Side-chain preferences of an antibody against a Methylobacterium protein

A single glycine, the one amino acid without a side chain, lay among the leucines, isoleucines and charged residues of the helical site examined here. The target was a Methylobacterium protein of unassigned function, possibly a single domain of it, and the binder was an antibody Fv. All structures and binding effects described below were predicted by a model, and none was measured.

Target sequence: MTGGTISFAEARRRLDEAHAAEMKRGLELIGGIVRQVAEAQGITVEDARTLMAPKIAEQIAAMNELHRLAVIDLEVLAEEGPNPRDM

Starting design: VH: EVQLVESGGGVVQPGGSLRLSCAASGFDNFLQLYHWVRQAPGKGLEWVSVIITLPGSTYYADSVKGRFSISRDDSKNSLYLQMNSLRTEDTALYYCAKSREQYDDSGRLNGLAIDVWGQGTTVTVSS VL: QSVLTQPPSASGTPGQRVTISCSGSSSNIGRFAVNWYQQLPGTAPKLLIYSNNKRPSGVPDRFSGSKSGTSASLAISGLQSEDEADYYCAALASAVIVVFGGGTKLTVL

Modelled complex:
Amino acid sequence: MTGGTISFAEARRRLDEAHAAEMKRGLELIGGIVRQVAEAQGITVEDARTLMAPKIAEQIAAMNELHRLAVIDLEVLAEEGPNPRDM
Amino acid sequence: EVQLVESGGGVVQPGGSLRLSCAASGFDNFLQLYHWVRQAPGKGLEWVSVIITLPGSTYYADSVKGRFSISRDDSKNSLYLQMNSLRTEDTALYYCAKSREQYDDSGRLNGLAIDVWGQGTTVTVSS
Amino acid sequence: QSVLTQPPSASGTPGQRVTISCSGSSSNIGRFAVNWYQQLPGTAPKLLIYSNNKRPSGVPDRFSGSKSGTSASLAISGLQSEDEADYYCAALASAVIVVFGGGTKLTVL
């Protein structure tokens, strides 16, 4: 199990799974922040989410962009690594 | 405005451990990128680590991977750098810093501008 | 050594224009924006230029930046004695990995 290479397809699958886990955790944390803002401002959670919607969208876009860049970096390694296409 | 104050530096023997703290005033619970950047005596800047506060993802320079761990405690508005298995080459002034995302005209992330810096805390690793 | 290459020193007299080069590769400066930092003696770095050529509030317009291909340049016109400092270029090398140049010590003669 040690020292071996993994395929590009397996490396990509693991990267996508890590991203999905990060998105899930991020959405859970956003929900907590929205509830905190609602409590602090004496408004409903629904109204707080509406007020925060642009910032929430920015965070989701940033997380997706970081994943896109990680995929590009993986593709570069696949072209230059010791086993092209096999990471 | 966010202000950053580091602490926890000191003198430690090779193989030892140290935990640095960074107190952040004006802290925001949304996605923020906080960094540790170090500067060895008489040398240039070296990026060490970043945490993305939401969802908590962490990244490290190759020189410290497996030895250093960056973390955050939202309840105390603090960041930490746990440094283990310290080496003499880890001797440096350690800065806590915050960056802002930069985007091109197509909305693609193309940089991180580090626009807030602490004063630094000194770590000396010597026998 | 440093991923981004800068001359270790530069000098000029008051009123002159000086430039500091920064050379990288297609994987960093060729893909990502260049930022510049000023570090006055005994102080923390300060963001001087971001997004290749933009100035934060409070940075005089005699500081300018440019980027071409895999290289970038910081220019200082109307050089003043308080510009004596270390200057660093920086860019992403991948997703969130920041790399710095080795720094340039600017002396005002």
């Amino acid at each position: 199990m040690t020292g071996g290479t993994i395929s590009f397809a397996e490396a990509r699958r693991r990267l996508d799974e890590a991203h999905a886990a990060e998105m899930k955790r991020g959405l859970e944390l956003i929900g907590g922040i929205v509830r905190q803002v609602a409590e602090a401002q004496g408004i409903t959670v629904e109204d707080a989410r509406t007020l925060m919607a642009p910032k929430i969208a920015e965070q989701i876009a940033a997380m997706n962009e970081l994943h896109r860049l990680a995929v590009i970096d993986l593709e570069v390694l696949a072209e230059e690594g010791p086993n092209p296409r096999d990471m | 405005e966010v202000q950053l104050v580091e602490s926890g530096g000191g003198v430690v023997q090779p193989g030892g451990s140290l935990r640095l703290s960074c107190a952040a005033s004006g802290f925001d619970n949304f996605l923020q990128l906080y960094h540790w950047v170090r500067q060895a005596p008489g040398k240039g800047l070296e990026w060490v680590s970043v945490i993305i506060t939401l969802p908590g993802s962490t990244y490290y320079a190759d020189s410290v991977k497996g030895r250093f761990s960056i973390s955050r405690d939202d309840s105390k508005n603090s960041l930490y750098l746990q440094m283990n298995s310290l080496r003499t080459e880890d001797t440096a002034l350690y800065y806590c810093a915050k960056s802002r995302e930069q985007y091109d005209d197509s909305g693609r992330l193309n940089g991180l501008a580090i626009d807030v810096w602490g004063q630094g805390t000194t770590v000396t690793v010597s026998s | 050594q440093s991923v981004l290459t800068q001359p270790p020193s530069a000098s000029g007299t008051p009123g002159q224009r000086v430039t500091i080069s920064c050379s990288g590769s297609s994987s960093n400066i060729g893909r990502f924006a260049v930022n510049w930092y000023q570090q006055l003696p005994g102080t923390a770095p300060k963001l001087l230029i971001y997004s290749n050529n933009k100035r934060p509030s409070g940075v005089p317009d005699r500081f300018s930046g440019s980027k071409s291909g895999t290289s970038a340049s910081l220019a200082i016109s109307g050089l003043q004695s308080e510009d004596e400092a270390d200057y660093y270029c920086a860019a992403l090398a991948s997703a969130v990995i920041v790399v710095f140049g080795g720094g340039t010590k600017l002396t005002v003669l």

Binder residues carry the prefix H: or L: for the heavy or light chain, and target residues carry none. Numbering is sequential along each chain. Each variant was made from, and compared with, the best design so far, called the parent. The first parent, the starting design, could not be placed reliably on the target.

1. In silico, H:I52F and H:S57Y together lowered affinity for the target. Both changes put aromatic rings into CDR-H2, one replacing a branched aliphatic side chain and the other a small hydroxyl. Neither parent nor variant had a dependable binding geometry, so the loss could not be traced to a contact or to either change. The pair was dropped.

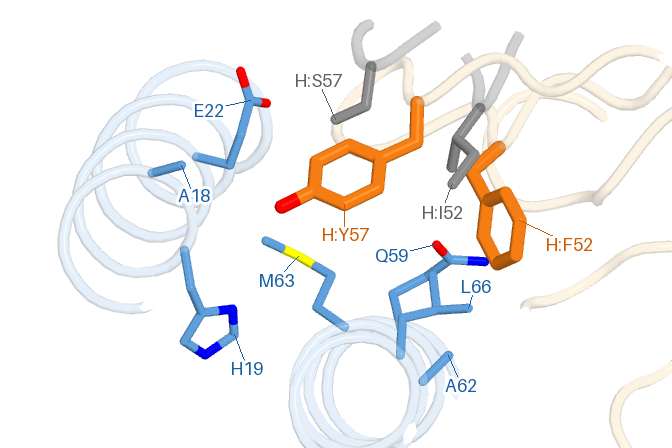
H:I52F and H:S57Y, with old side chains in gray, new ones in orange and target residues, including E22, M63 and L66, in blue. In every panel, a dashed line is a polar contact in that particular model; a bond that most other predictions lack is treated as absent in the text.

2. When it came to H:S57D, predicted binding got worse. Aspartate added a negative charge to CDR-H2, which may have been unwelcome at a site with several acidic residues. The placement remained too uncertain to identify a repelling partner, and serine was retained.

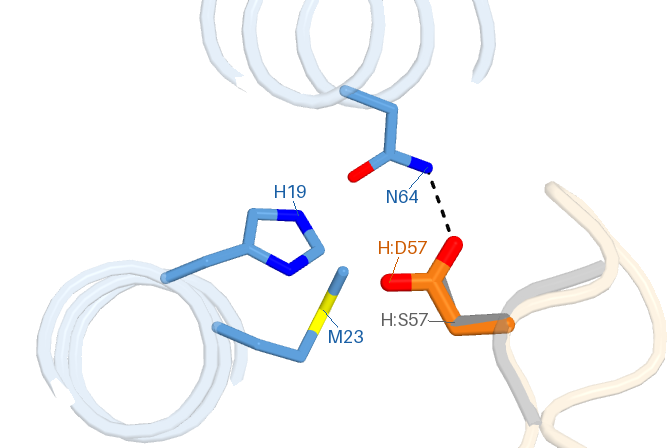
H:S57D with target H19, M23 and N64, the old binder superimposed on the new pose.

3. The H:S57H variant was predicted to bind less well than the parent. Histidine offered a larger, mostly neutral ring able to form hydrogen bonds, but the complex was still poorly defined and no contact explained the result. The change was set aside.

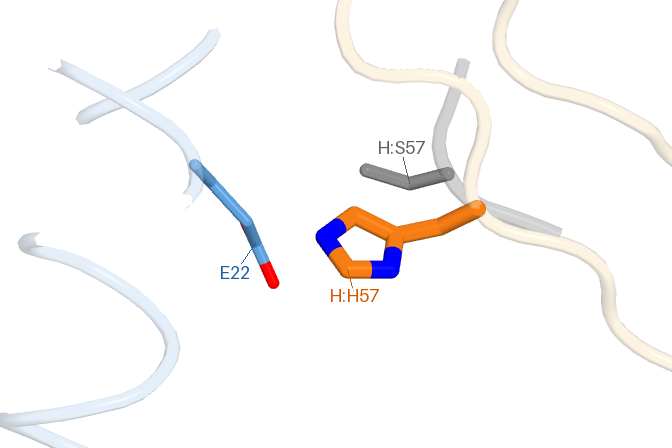
H:S57H with target E22.

4. Variant L:A95Y was computed to be affinity-lowering. It replaced a methyl group in CDR-L3 with a bulky phenol. The position may have lacked room for a ring, although without a trustworthy pose this remained conjecture. Alanine stayed.

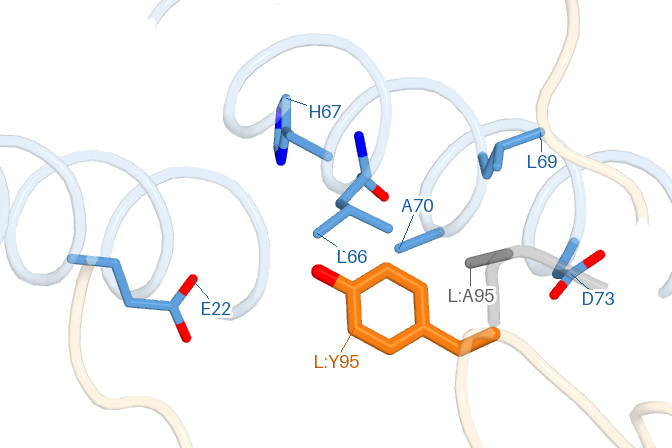
L:A95Y with target residues including L66, L69, A70 and D73.

5. H:L54F was a predicted loss for binding. This CDR-H2 position remained hydrophobic but exchanged a branched side chain for a larger, flat one, which suggested that size or shape mattered. Again no reliable contacts were available, and the starting design remained the parent.

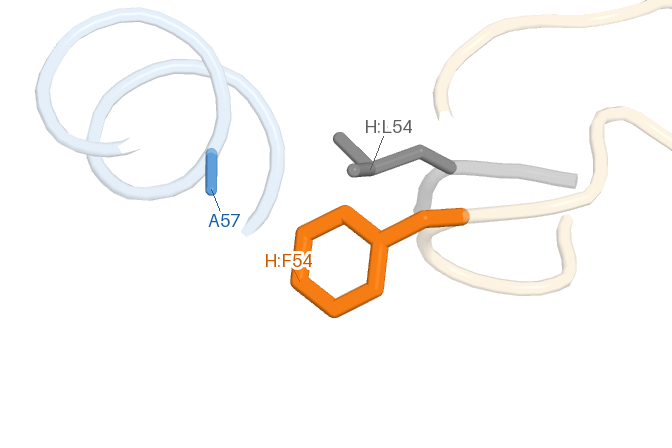
H:L54F with target A57, the old binder superimposed on the new pose.

6. In silico, H:E101I raised affinity for the target. With this CDR-H3 change the binder took up a definable pose, yet the isoleucine only grazed A62, too little to explain the gain. Removal of the negative charge was a plausible cause, since A62 lay between E58 and E65, about a helical turn from each. The change was carried forward.

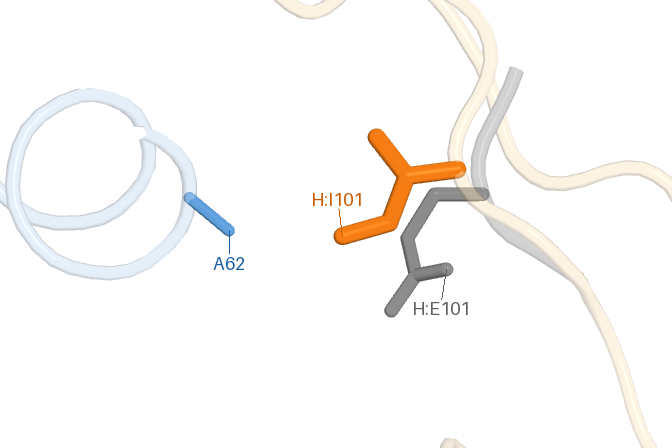
H:E101I with target A62.

7. With H:L31M, modelled binding got better. The leucine in CDR-H1 had rested against K55 and Q59, with a backbone hydrogen bond to Q59. Methionine kept that bond and packed against A62 instead, while H:P55 lost its contact with M63. The flexible, unbranched side chain probably fitted more easily over the small alanine. This variant became the parent.

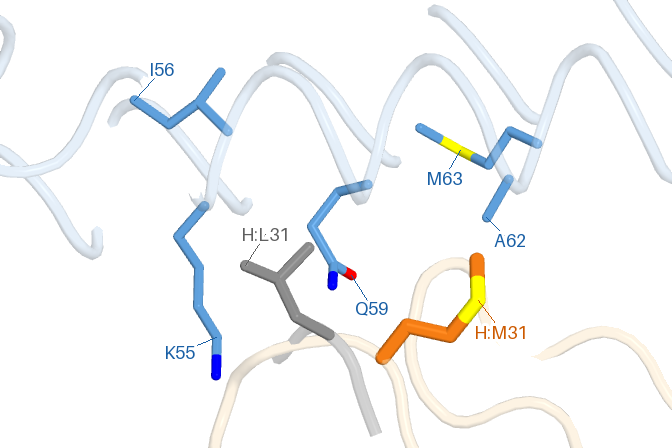
H:L31M with target residues including K55, Q59, A62 and M63.

8. The H:S57T variant was predicted to bind about as well as the parent. Threonine preserved the hydrogen bond from serine to E22 and added packing against the same residue, while H:M31 gained a contact with M63. Either hydroxyl side chain apparently served, and the extra packing brought no clear benefit. The parent was unchanged.

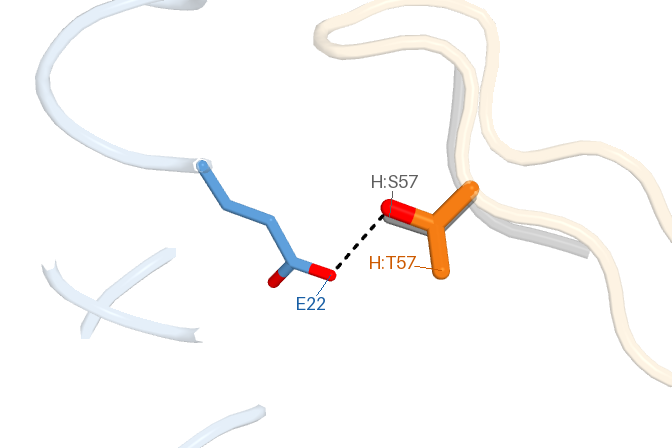
H:S57T with target E22.

9. The variant combining H:I52F and H:L109R was computed to be strongly affinity-lowering. In the parent, H:I52 only brushed L66, whereas H:L109 in CDR-H3 lay against E65, L66 and L69. The variant could no longer be placed with confidence. Forcing a charge against two target leucines was a likely cost, but H:I52F had also appeared in the first unfavorable pair, and neither change was tested alone. Both were discarded.

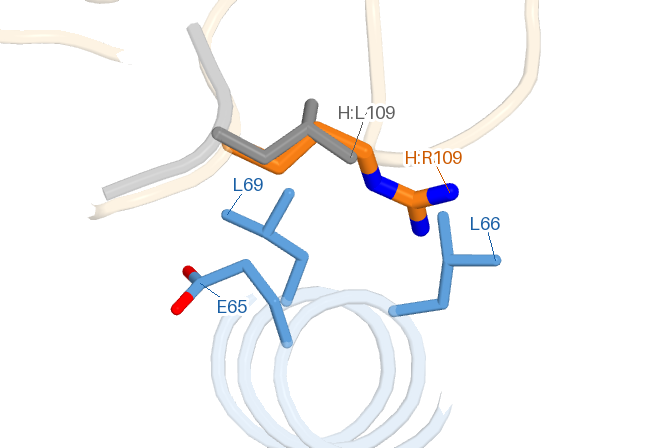
H:L109R with target E65, L66 and L69, the variant superimposed on the parent's pose.

10. L:R31F was a large predicted loss for binding. The arginine in CDR-L1 had formed a salt bridge with D73, and with phenylalanine the pose became uncertain. An aromatic ring offers a carboxylate neither a positive charge nor a conventional hydrogen bond, so this single change suggested that the charge pair helped to position the binder. Arginine was retained.

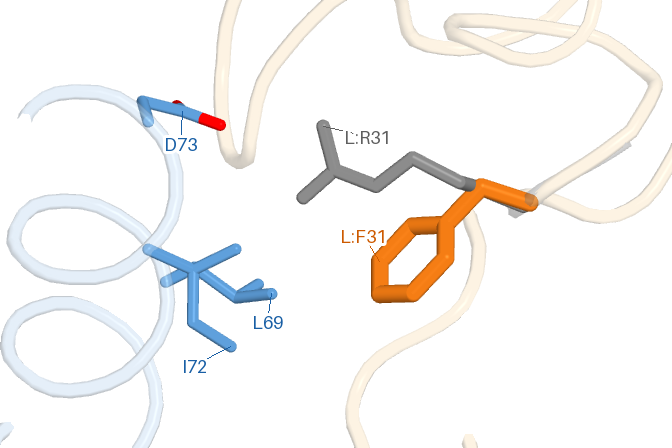
L:R31F with target L69, I72 and D73, the variant superimposed on the parent's pose.

11. In silico, H:L54Y sharply lowered affinity for the target. Leucine had nestled among G26, L29, I30 and M63, and tyrosine kept only the contact with L29. A new contact between H:M31 and M63 did not compensate. A glycine in a helix can leave a shallow hollow between larger neighbors, and the one at G26 seemed to suit leucine better than a rigid ring. The earlier result with phenylalanine argued against blaming the hydroxyl alone. Leucine stayed.

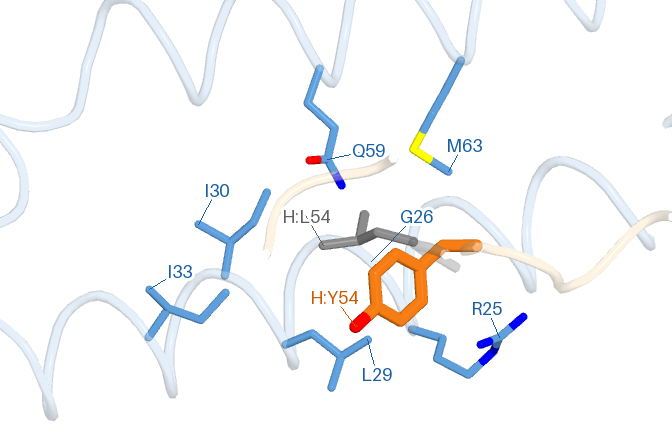
H:L54Y with target residues including G26, L29, I30 and M63.

12. When H:L54W was combined with L:R31G, predicted binding got much worse. The leucine over G26 gave way to a still larger ring, the arginine that paired with D73 was removed, and no dependable pose remained. Single changes at both positions had already been unfavorable, so either could have contributed. Neither was kept.

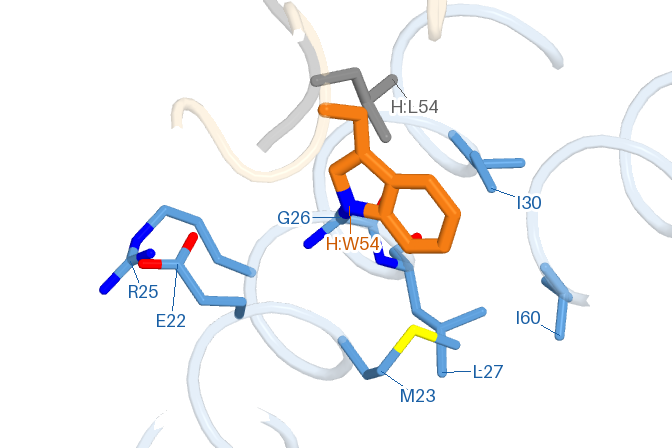
H:L54W with target residues including E22, R25, G26 and I30.

13. The variant carrying H:P55I and H:S57R was predicted to bind the target better. In CDR-H2, proline had lain against E22 and R25, whereas isoleucine met E22 and the hydrophobic M63. Arginine replaced the serine's hydrogen bond to E22 with a salt bridge, and H:I52 settled against L66. Both nonpolar packing and charge complementarity plausibly helped, but their shares could not be separated. The two changes were carried forward.

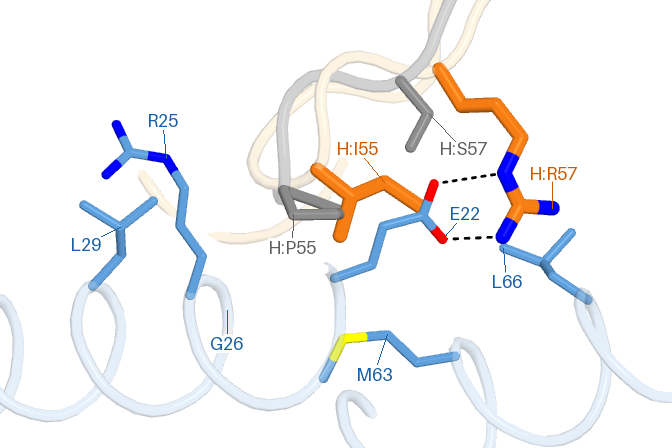
H:P55I and H:S57R with target residues including E22, R25, M63 and L66.

14. The variant with H:N29D and H:Y103F was computed to be affinity-lowering. In CDR-H1, aspartate packed against I33 as asparagine had. In CDR-H3, tyrosine had only skimmed E58, A62 and E65, while phenylalanine made fuller contact with E58, A61 and A62. The contacts therefore did not explain the loss. A charge beside the nonpolar I33, or the missing tyrosine hydroxyl, may have been responsible. The parent was retained.

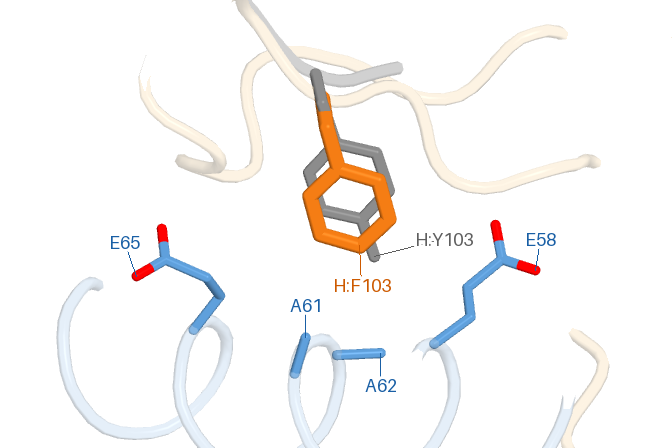
H:Y103F with target E58, A61, A62 and E65.

15. H:I55L with H:Y103V was a large predicted loss for binding. Leucine kept the contact with E22 but no longer reached M63, and the short valine made no consistent contact where tyrosine had touched lightly. H:I52 also lost its packing against L66, and H:L54 against G26. The altered branching at H:55 may have unsettled CDR-H2, or the ring at H:103 may have supported the shape of CDR-H3. The pair did not distinguish these possibilities and was dropped.

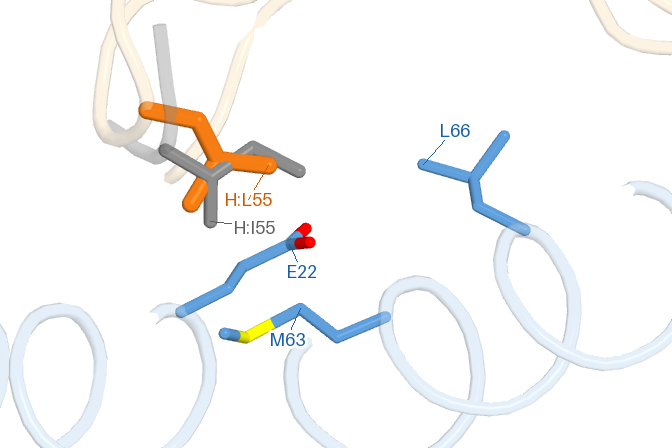
H:I55L with target E22, M63 and L66.

The best design overall was variant 13, which carried H:L31M, H:P55I, H:S57R and H:E101I. It was predicted to bind far better than the starting design, although its interface was modelled with only moderate confidence.

Final design: VH: EVQLVESGGGVVQPGGSLRLSCAASGFDNFMQLYHWVRQAPGKGLEWVSVIITLIGRTYYADSVKGRFSISRDDSKNSLYLQMNSLRTEDTALYYCAKSRIQYDDSGRLNGLAIDVWGQGTTVTVSS VL: QSVLTQPPSASGTPGQRVTISCSGSSSNIGRFAVNWYQQLPGTAPKLLIYSNNKRPSGVPDRFSGSKSGTSASLAISGLQSEDEADYYCAALASAVIVVFGGGTKLTVL

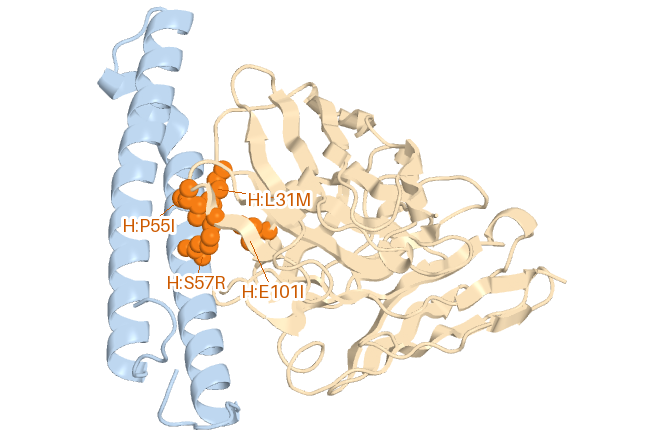
The whole final complex, with the target in pale blue, the binder in pale orange and side chains that differ from the start as orange spheres.

Taken together, the predictions favored a hydrophobic center built largely from non-aromatic side chains. Leucine at H:54 covered G26, L29 and I30, isoleucine at H:55 reached M63, and isoleucine at H:52 met L66. Methionine at H:31 lay across A62, M63 and L66, and leucine at H:109 across E65, L66 and L69. Rings had a place elsewhere, with H:F30 against I33, M52, K55 and Q59, and L:F32 against L69, though neither was varied. The neutral H:N29 touched I33 and the small L:A95 touched L69. Backbone hydrogen bonds linked H:M31 to Q59, H:L109 to E65 and L:A95 to D73.

Around this center, the predictions favored positive charge opposite the target's acids: arginine at H:57 for E22, and arginine at L:31, although its earlier salt bridge with D73 was not among the final contacts. They also preferred isoleucine to glutamate at H:101. One like-charge pairing, H:R108 against R68, remained untested. The clearest things to avoid were aromatic rings at H:54 and loss of the arginine at L:31. Tyrosine at L:95 and aspartate or histidine at H:57 were disfavored before any pose was established, while H:I52F, H:L109R, H:N29D, H:I55L and replacements of H:Y103 were tested only in pairs, so the predicted case against each was weaker.